Researcher: The target is the ribosomal processing cysteine protease Prp: MIAVRVREDGIEISGHANYAEAGKDIVCAGVTALTQTLIRSLEHLTRDEIKYEISPGRADIHCGDLSEEGKLLVDSFFIGICQIASEFSEHVNIVQAGPEPKPREGQTKLGSAPGGAERRTL

The starting nanobody is: QVKLEESGGGSVQTGGSLRLTCAASGRTDSIFFTGWFRQAPGKEREFVSGILLGDVLFGYADSVKGRFTISRDNAKNTVDLQMNSLKPEDTAIYYCAATTSFSFIRKPEEFDYWGQGTQVTVSS

Here is the predicted structure of the unmutated complex.
Amino acid sequence: MIAVRVREDGIEISGHANYAEAGKDIVCAGVTALTQTLIRSLEHLTRDEIKYEISPGRADIHCGDLSEEGKLLVDSFFIGICQIASEFSEHVNIVQAGPEPKPREGQTKLGSAPGGAERRTL
Amino acid sequence: QVKLEESGGGSVQTGGSLRLTCAASGRTDSIFFTGWFRQAPGKEREFVSGILLGDVLFGYADSVKGRFTISRDNAKNTVDLQMNSLKPEDTAIYYCAATTSFSFIRKPEEFDYWGQGTQVTVSS
Repeated sequence: MIAVRVREDGIEISGHANYAEAGKDIVCAGVTALTQTLIRSLEHLTRDEIKYEISPGRADIHCGDLSEEGKLLVDSFFIGICQIASEFSEHVNIVQAGPEPKPREGQTKLGSAPGGAERRTL
Repeated sequence: QVKLEESGGGSVQTGGSLRLTCAASGRTDSIFFTGWFRQAPGKEREFVSGILLGDVLFGYADSVKGRFTISRDNAKNTVDLQMNSLKPEDTAIYYCAATTSFSFIRKPEEFDYWGQGTQVTVSS
């Protein structure tokens, strides 16, 4: 099963759909295409500061404060994921991960917003 | 833009069942995520369950797993919460909430639209 795990600071996509054999799994291919499109679209179509890590069977995206354009791209990603999950509910799910924020007290956040002196984030 | 109205609350004994309904009106095609929250006396409003586009379940609070079931009727623009095996600790005001964009967290401040709430009381 692929898990799309939602955190306060981003998205982790991990696991295998196990819908078909490696190289023929259209569910894995679809999720991968949506994931890569999200990452590349955030990089090319927004000025948002994002970080990501890719490894076999896992993508981890950190996207703290998003612009309106970035939020739209995330919405588009989840529209696509929901479409796949609704058709292949035994192979893809969306879950909330526990709160694992990566705050640094008193530090400037990526994304260069001159953000307020808000405690905790945000 | 979007208006939410809850119904189906009431009083039941421990072990009983209730079905809550959240009816949406207005620009309902813009709803991304509909959820149920509850607030017990003296406590913070907490997430209970939610449903995404395409009837995709977003999850249940641990305290209600196996007892509560969320579902959507797109023809009626309603989201229902079937509550079985009710316990006194389920006593709360239950709120329907919705967003028009994805929210990274299931906290009240991330929801754009709220119903007025419906009381559920579970007696011993």

How does it sit?

Modeller: All structures and outcomes here are computed predictions, untested by experiment. Numbering is sequential along each chain, not by an antibody scheme.

The binder's F32 in CDR1 lies against target helix residues D75, F78 and I79. In CDR2, L52, L53, V56 and F58 cover a largely nonpolar patch around target C82 and I94. In CDR3, F102 and F104 meet target V6 and V74, while K107 forms a salt bridge with target E8.

Researcher: What does L53->N + F102->W + I105->K do?

Modeller: Predicted affinity falls sharply, and the binder has no reliable placement. Originally, L53 touches target I79 and C82, F102 meets V6, V74 and F78, and I105 meets E8. Added polarity or bulk may suit these sites badly, but no substitution can be singled out.

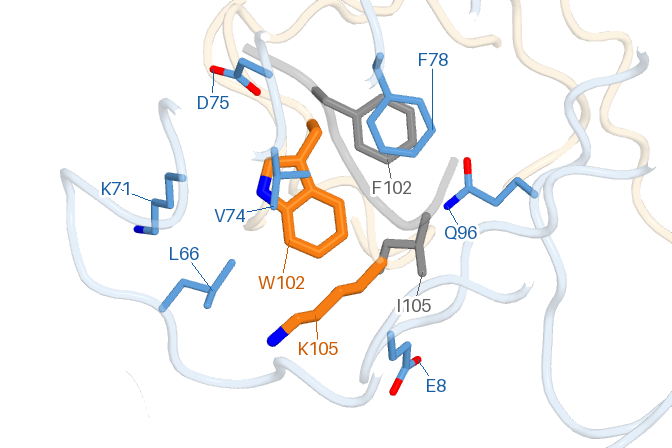
F102->W and I105->K near target E8, V74 and F78, with old side chains gray, new ones orange and target residues blue. Dashes in these pictures mark polar contacts in a single prediction; the text goes by what most predictions agree on, which may be fewer bonds.

Researcher: And G54->H + V56->Q?

Modeller: Predicted affinity is about unchanged, so the start remains the incumbent. Where glycine only grazes target S86, H54 rests on C82 and S86 and hydrogen-bonds to Q83. Q56 keeps valine's contacts except target S86. Losses elsewhere, including binder F58 against target I94, may offset the gains.

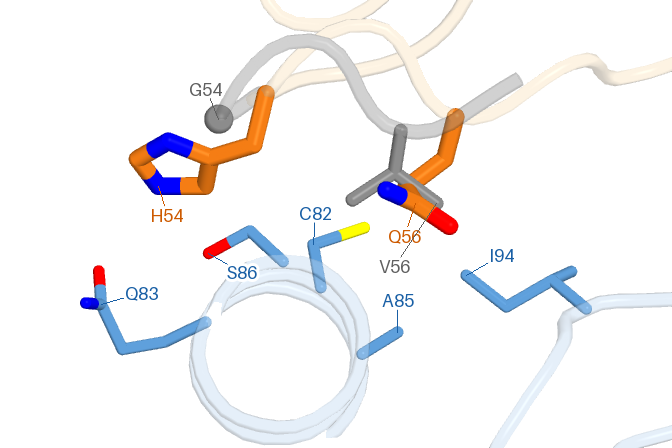
G54->H and V56->Q beside target C82, Q83, S86 and I94.

Researcher: What about V56->W + S101->T?

Modeller: That is a much poorer predicted binder, with no dependable arrangement. Tryptophan may be too large for valine's place against target C82, A85, S86 and I94, though threonine also adds a branch near target D75.

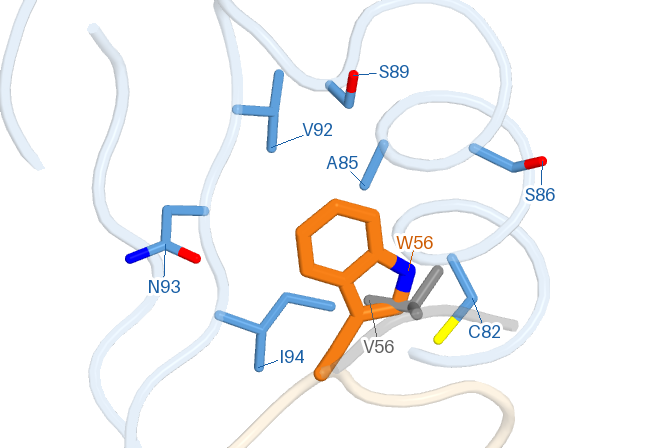
V56->W among target C82, A85, S86 and I94.

Researcher: How does G54->D + F102->M fare?

Modeller: Predicted affinity rises, making this the incumbent. D54 only brushes the target helix. M102 keeps the backbone hydrogen bond to target D75 and the contact with F78, but releases V6 and V74. The binder resettles: S101 hydrogen-bonds to target D75, S103 meets target K71 and F58 reaches target V95, while F104 loses some packing. Flexible methionine may permit this adjustment, although its effect is not isolated.

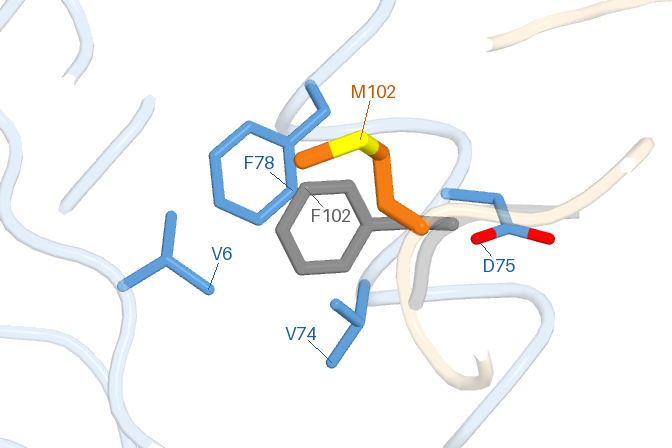
F102->M with target V6, V74, D75 and F78.

Researcher: What comes of I31->L + R106->L?

Modeller: The pair is computed to be favorable and is carried forward. Binder position 31 has no lasting target contact either way. L106 covers target V6, R7 and E8 as arginine does, without the hydrogen bond to E8's backbone. Leucine may supply that packing without the cost of partly burying a charge.

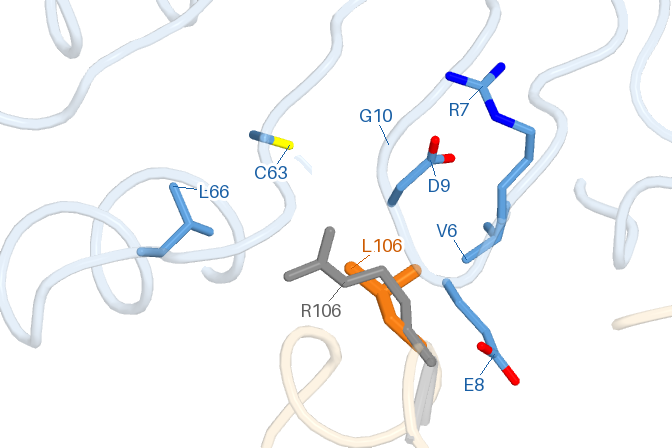
R106->L alongside target V6, R7 and E8.

Researcher: And the round with S101->G + I105->T?

Modeller: Predicted affinity falls steeply. Glycine lacks the hydroxyl that bonds to target D75. T105 meets target E8, whereas isoleucine skims V6, but the binder moves, losing S103's contact with target K71 and D54's backbone hydrogen bond to target S86. The serine may help hold the loop in position.

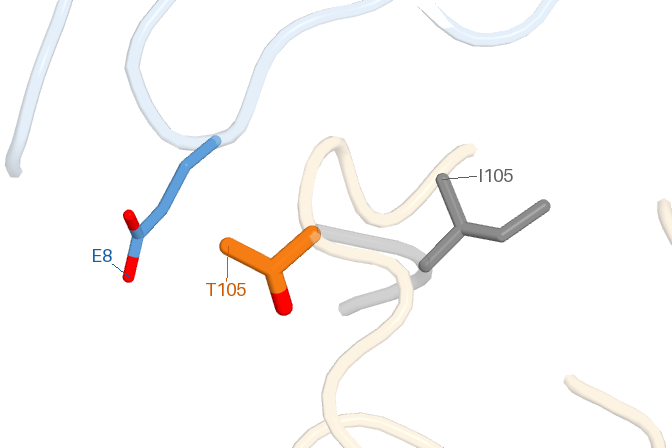
I105->T near target E8, with the old binder overlaid on the new placement.

Researcher: What happens with L57->Q + S103->T?

Modeller: The pair is computed to be roughly neutral, and the incumbent stays. Either residue at binder position 57 scarcely reaches target I94. T103, with its extra methyl, adds target V74 to the K71 contact without evident benefit.

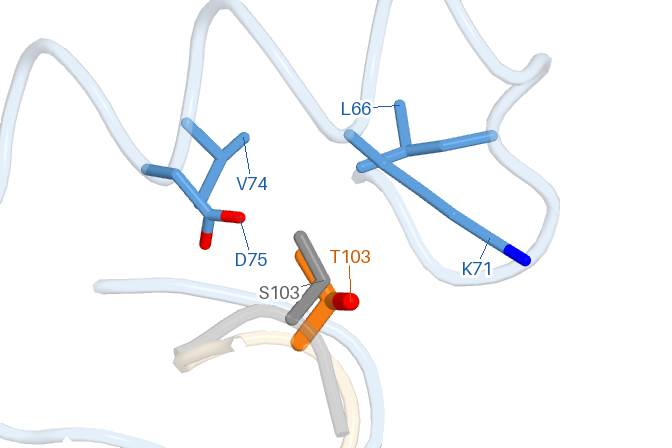
S103->T beside target K71 and V74.

Researcher: How about F32->D + S101->L?

Modeller: This gives a poorer predicted binder. Aspartate gives up the ring's packing against target F78 and I79, a greasy surface ill suited to charge. Leucine cannot reproduce serine's hydrogen bond to target D75, and the binder shifts. Either loss could matter.

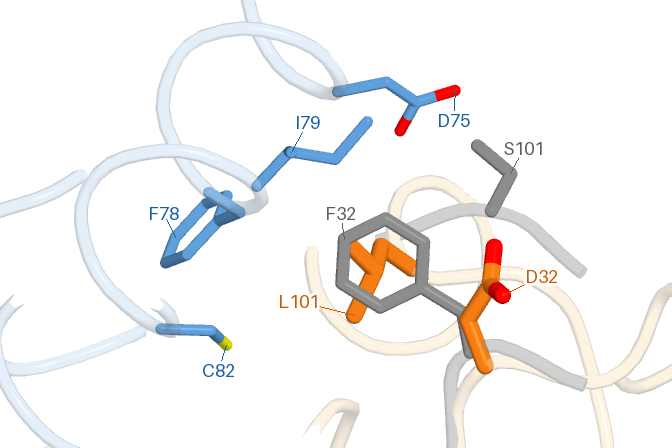
F32->D and S101->L with target D75, F78 and I79.

Researcher: And L52->I + S101->I?

Modeller: Together they are computed to be strongly unfavorable. I52 retains leucine's contacts with target C82 and I94, but I101 loses the bond to target D75. The binder repositions, forming hydrogen bonds elsewhere while V56 leaves target A85 and I94. The missing hydroxyl is again a plausible cause.

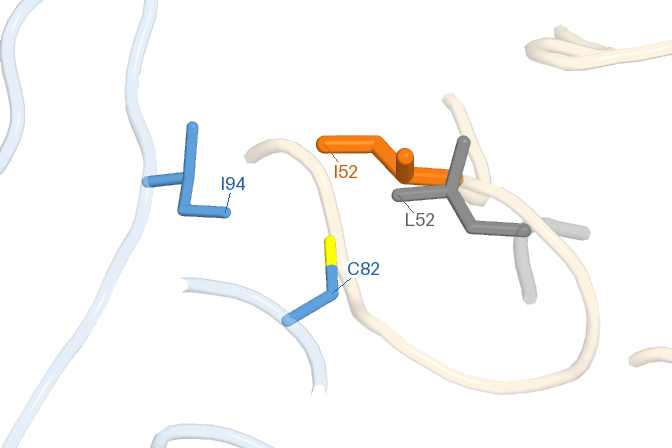
L52->I next to target C82 and I94.

Researcher: What does V56->Y + G59->P + S101->H give?

Modeller: A large fall in predicted affinity. Y56 trades contact with target S86 for a hydrogen bond to I94's backbone, and P59 rests on target I94 and V95, where glycine hardly reaches. However, H101 loses the bond to target D75, and in the shifted complex binder L52 leaves target I94. These losses may outweigh the additions.

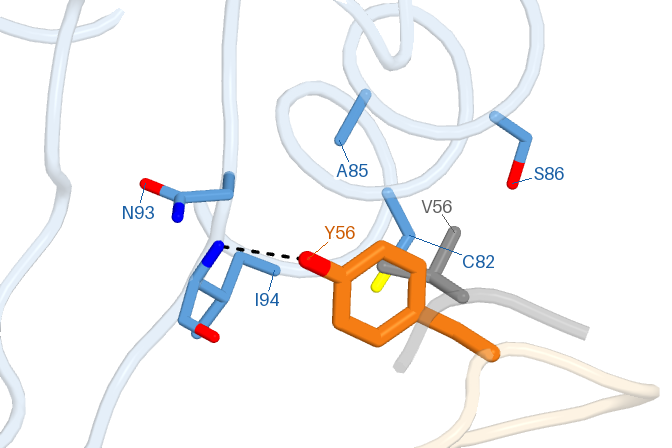
V56->Y among target C82, A85, S86 and I94.

Researcher: What about L57->F + F58->D?

Modeller: Predicted affinity falls a long way, and no placement is trustworthy. L57 is peripheral, but F58 spans target V6, I94, V95 and Q96. Replacing that broad ring with a small charged group probably removes important packing.

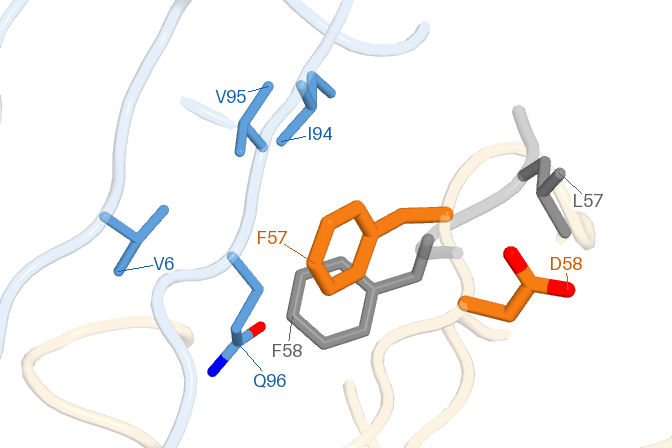
L57->F and F58->D with target V6, I94, V95 and Q96.

Researcher: And F32->L + F58->I?

Modeller: It is a far poorer predicted binder. L32 touches target D75 instead of F78 and I79. I58 keeps target I94 through Q96 but loses V6, and the binder moves. Both remain hydrophobic, suggesting that aromatic shape or reach matters at one or both positions.

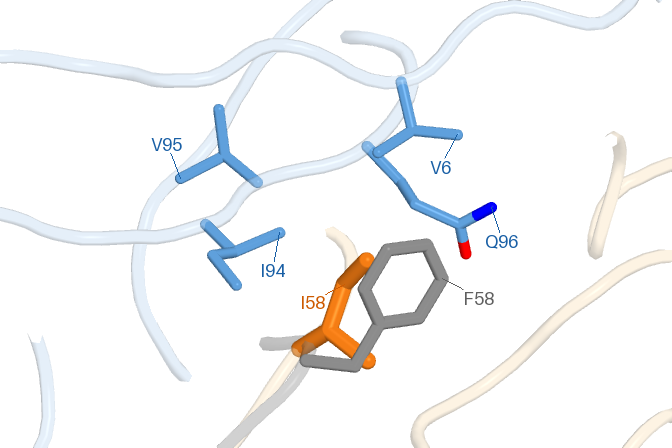
F58->I near target V6 and I94 through Q96, with the old binder overlaid on the new placement.

Researcher: How does S30->R + L53->I + P108->I turn out?

Modeller: Predicted affinity rises, and this becomes the incumbent. I53 covers target I79 and C82 just as leucine does. Binder position 30 makes no persistent contact before or after, and I108 loses proline's faint touch on target E8. The contacts do not explain the gain.

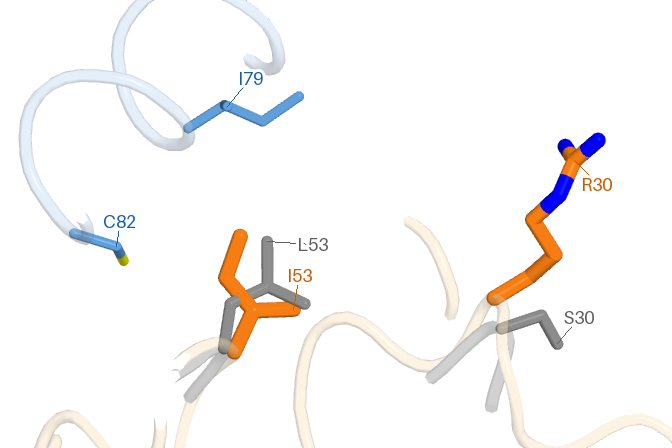
L53->I and S30->R, shown with target I79 and C82.

Researcher: What follows from V56->H + F104->D?

Modeller: The pair is computed to be highly unfavorable. D104 replaces packing against target K71 with a salt bridge, while H56 keeps target I94 but loses C82, A85 and S86. The charge pair may not repay the lost nonpolar contact.

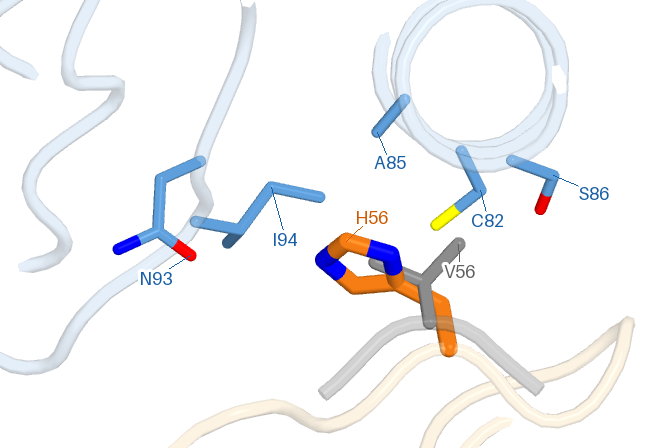
V56->H with target C82, A85, S86 and I94.

Researcher: And D29->S + S103->T?

Modeller: Predicted affinity holds about level, so neither is kept. Binder position 29 has no stable target contact in either form. T103 again adds target V74, while binder K107 loses its hydrogen bond to the backbone of target G64.

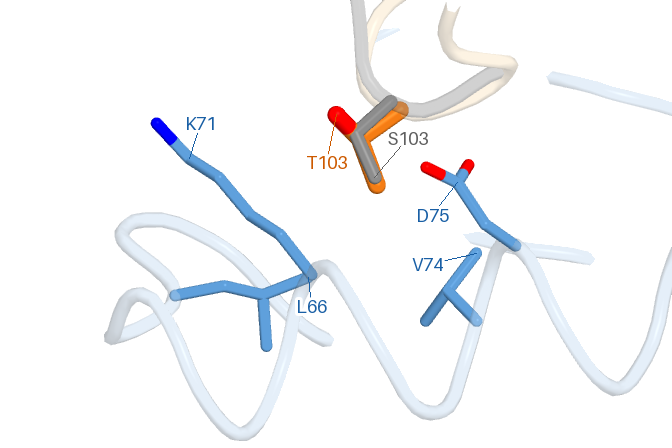
S103->T near target K71, V74 and D75.

Researcher: Which design is best overall?

Modeller: The incumbent carrying S30->R + I31->L + L53->I + G54->D + F102->M + R106->L + P108->I, a far better predicted binder than the start, with a confidently modelled interface: QVKLEESGGGSVQTGGSLRLTCAASGRTDRLFFTGWFRQAPGKEREFVSGILIDDVLFGYADSVKGRFTISRDNAKNTVDLQMNSLKPEDTAIYYCAATTSMSFILKIEEFDYWGQGTQVTVSS

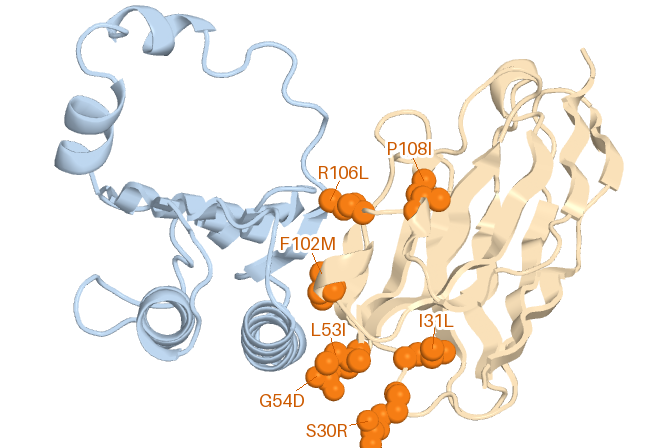
The final complex, with the target pale blue, the binder pale orange and side chains differing from the start as orange spheres.

Researcher: What does this target want from a binder?

Modeller: The predictions favor aromatic rings at binder 32, against target F78 and I79, and at 58, across target V6 and I94 through Q96. Between them, aliphatic residues at 52, 53 and 56 suit the patch around target C82. In CDR3, they favor S101 and the backbone of M102 bonding to target D75, S103 and F104 against target K71, and leucine at 106 over target V6 and R7.

They disfavor aspartate at binder 32, 58 or 104, rings at 56, where glutamine is tolerated, and every tested replacement of S101. Because substitutions come in groups, these preferences are inferences.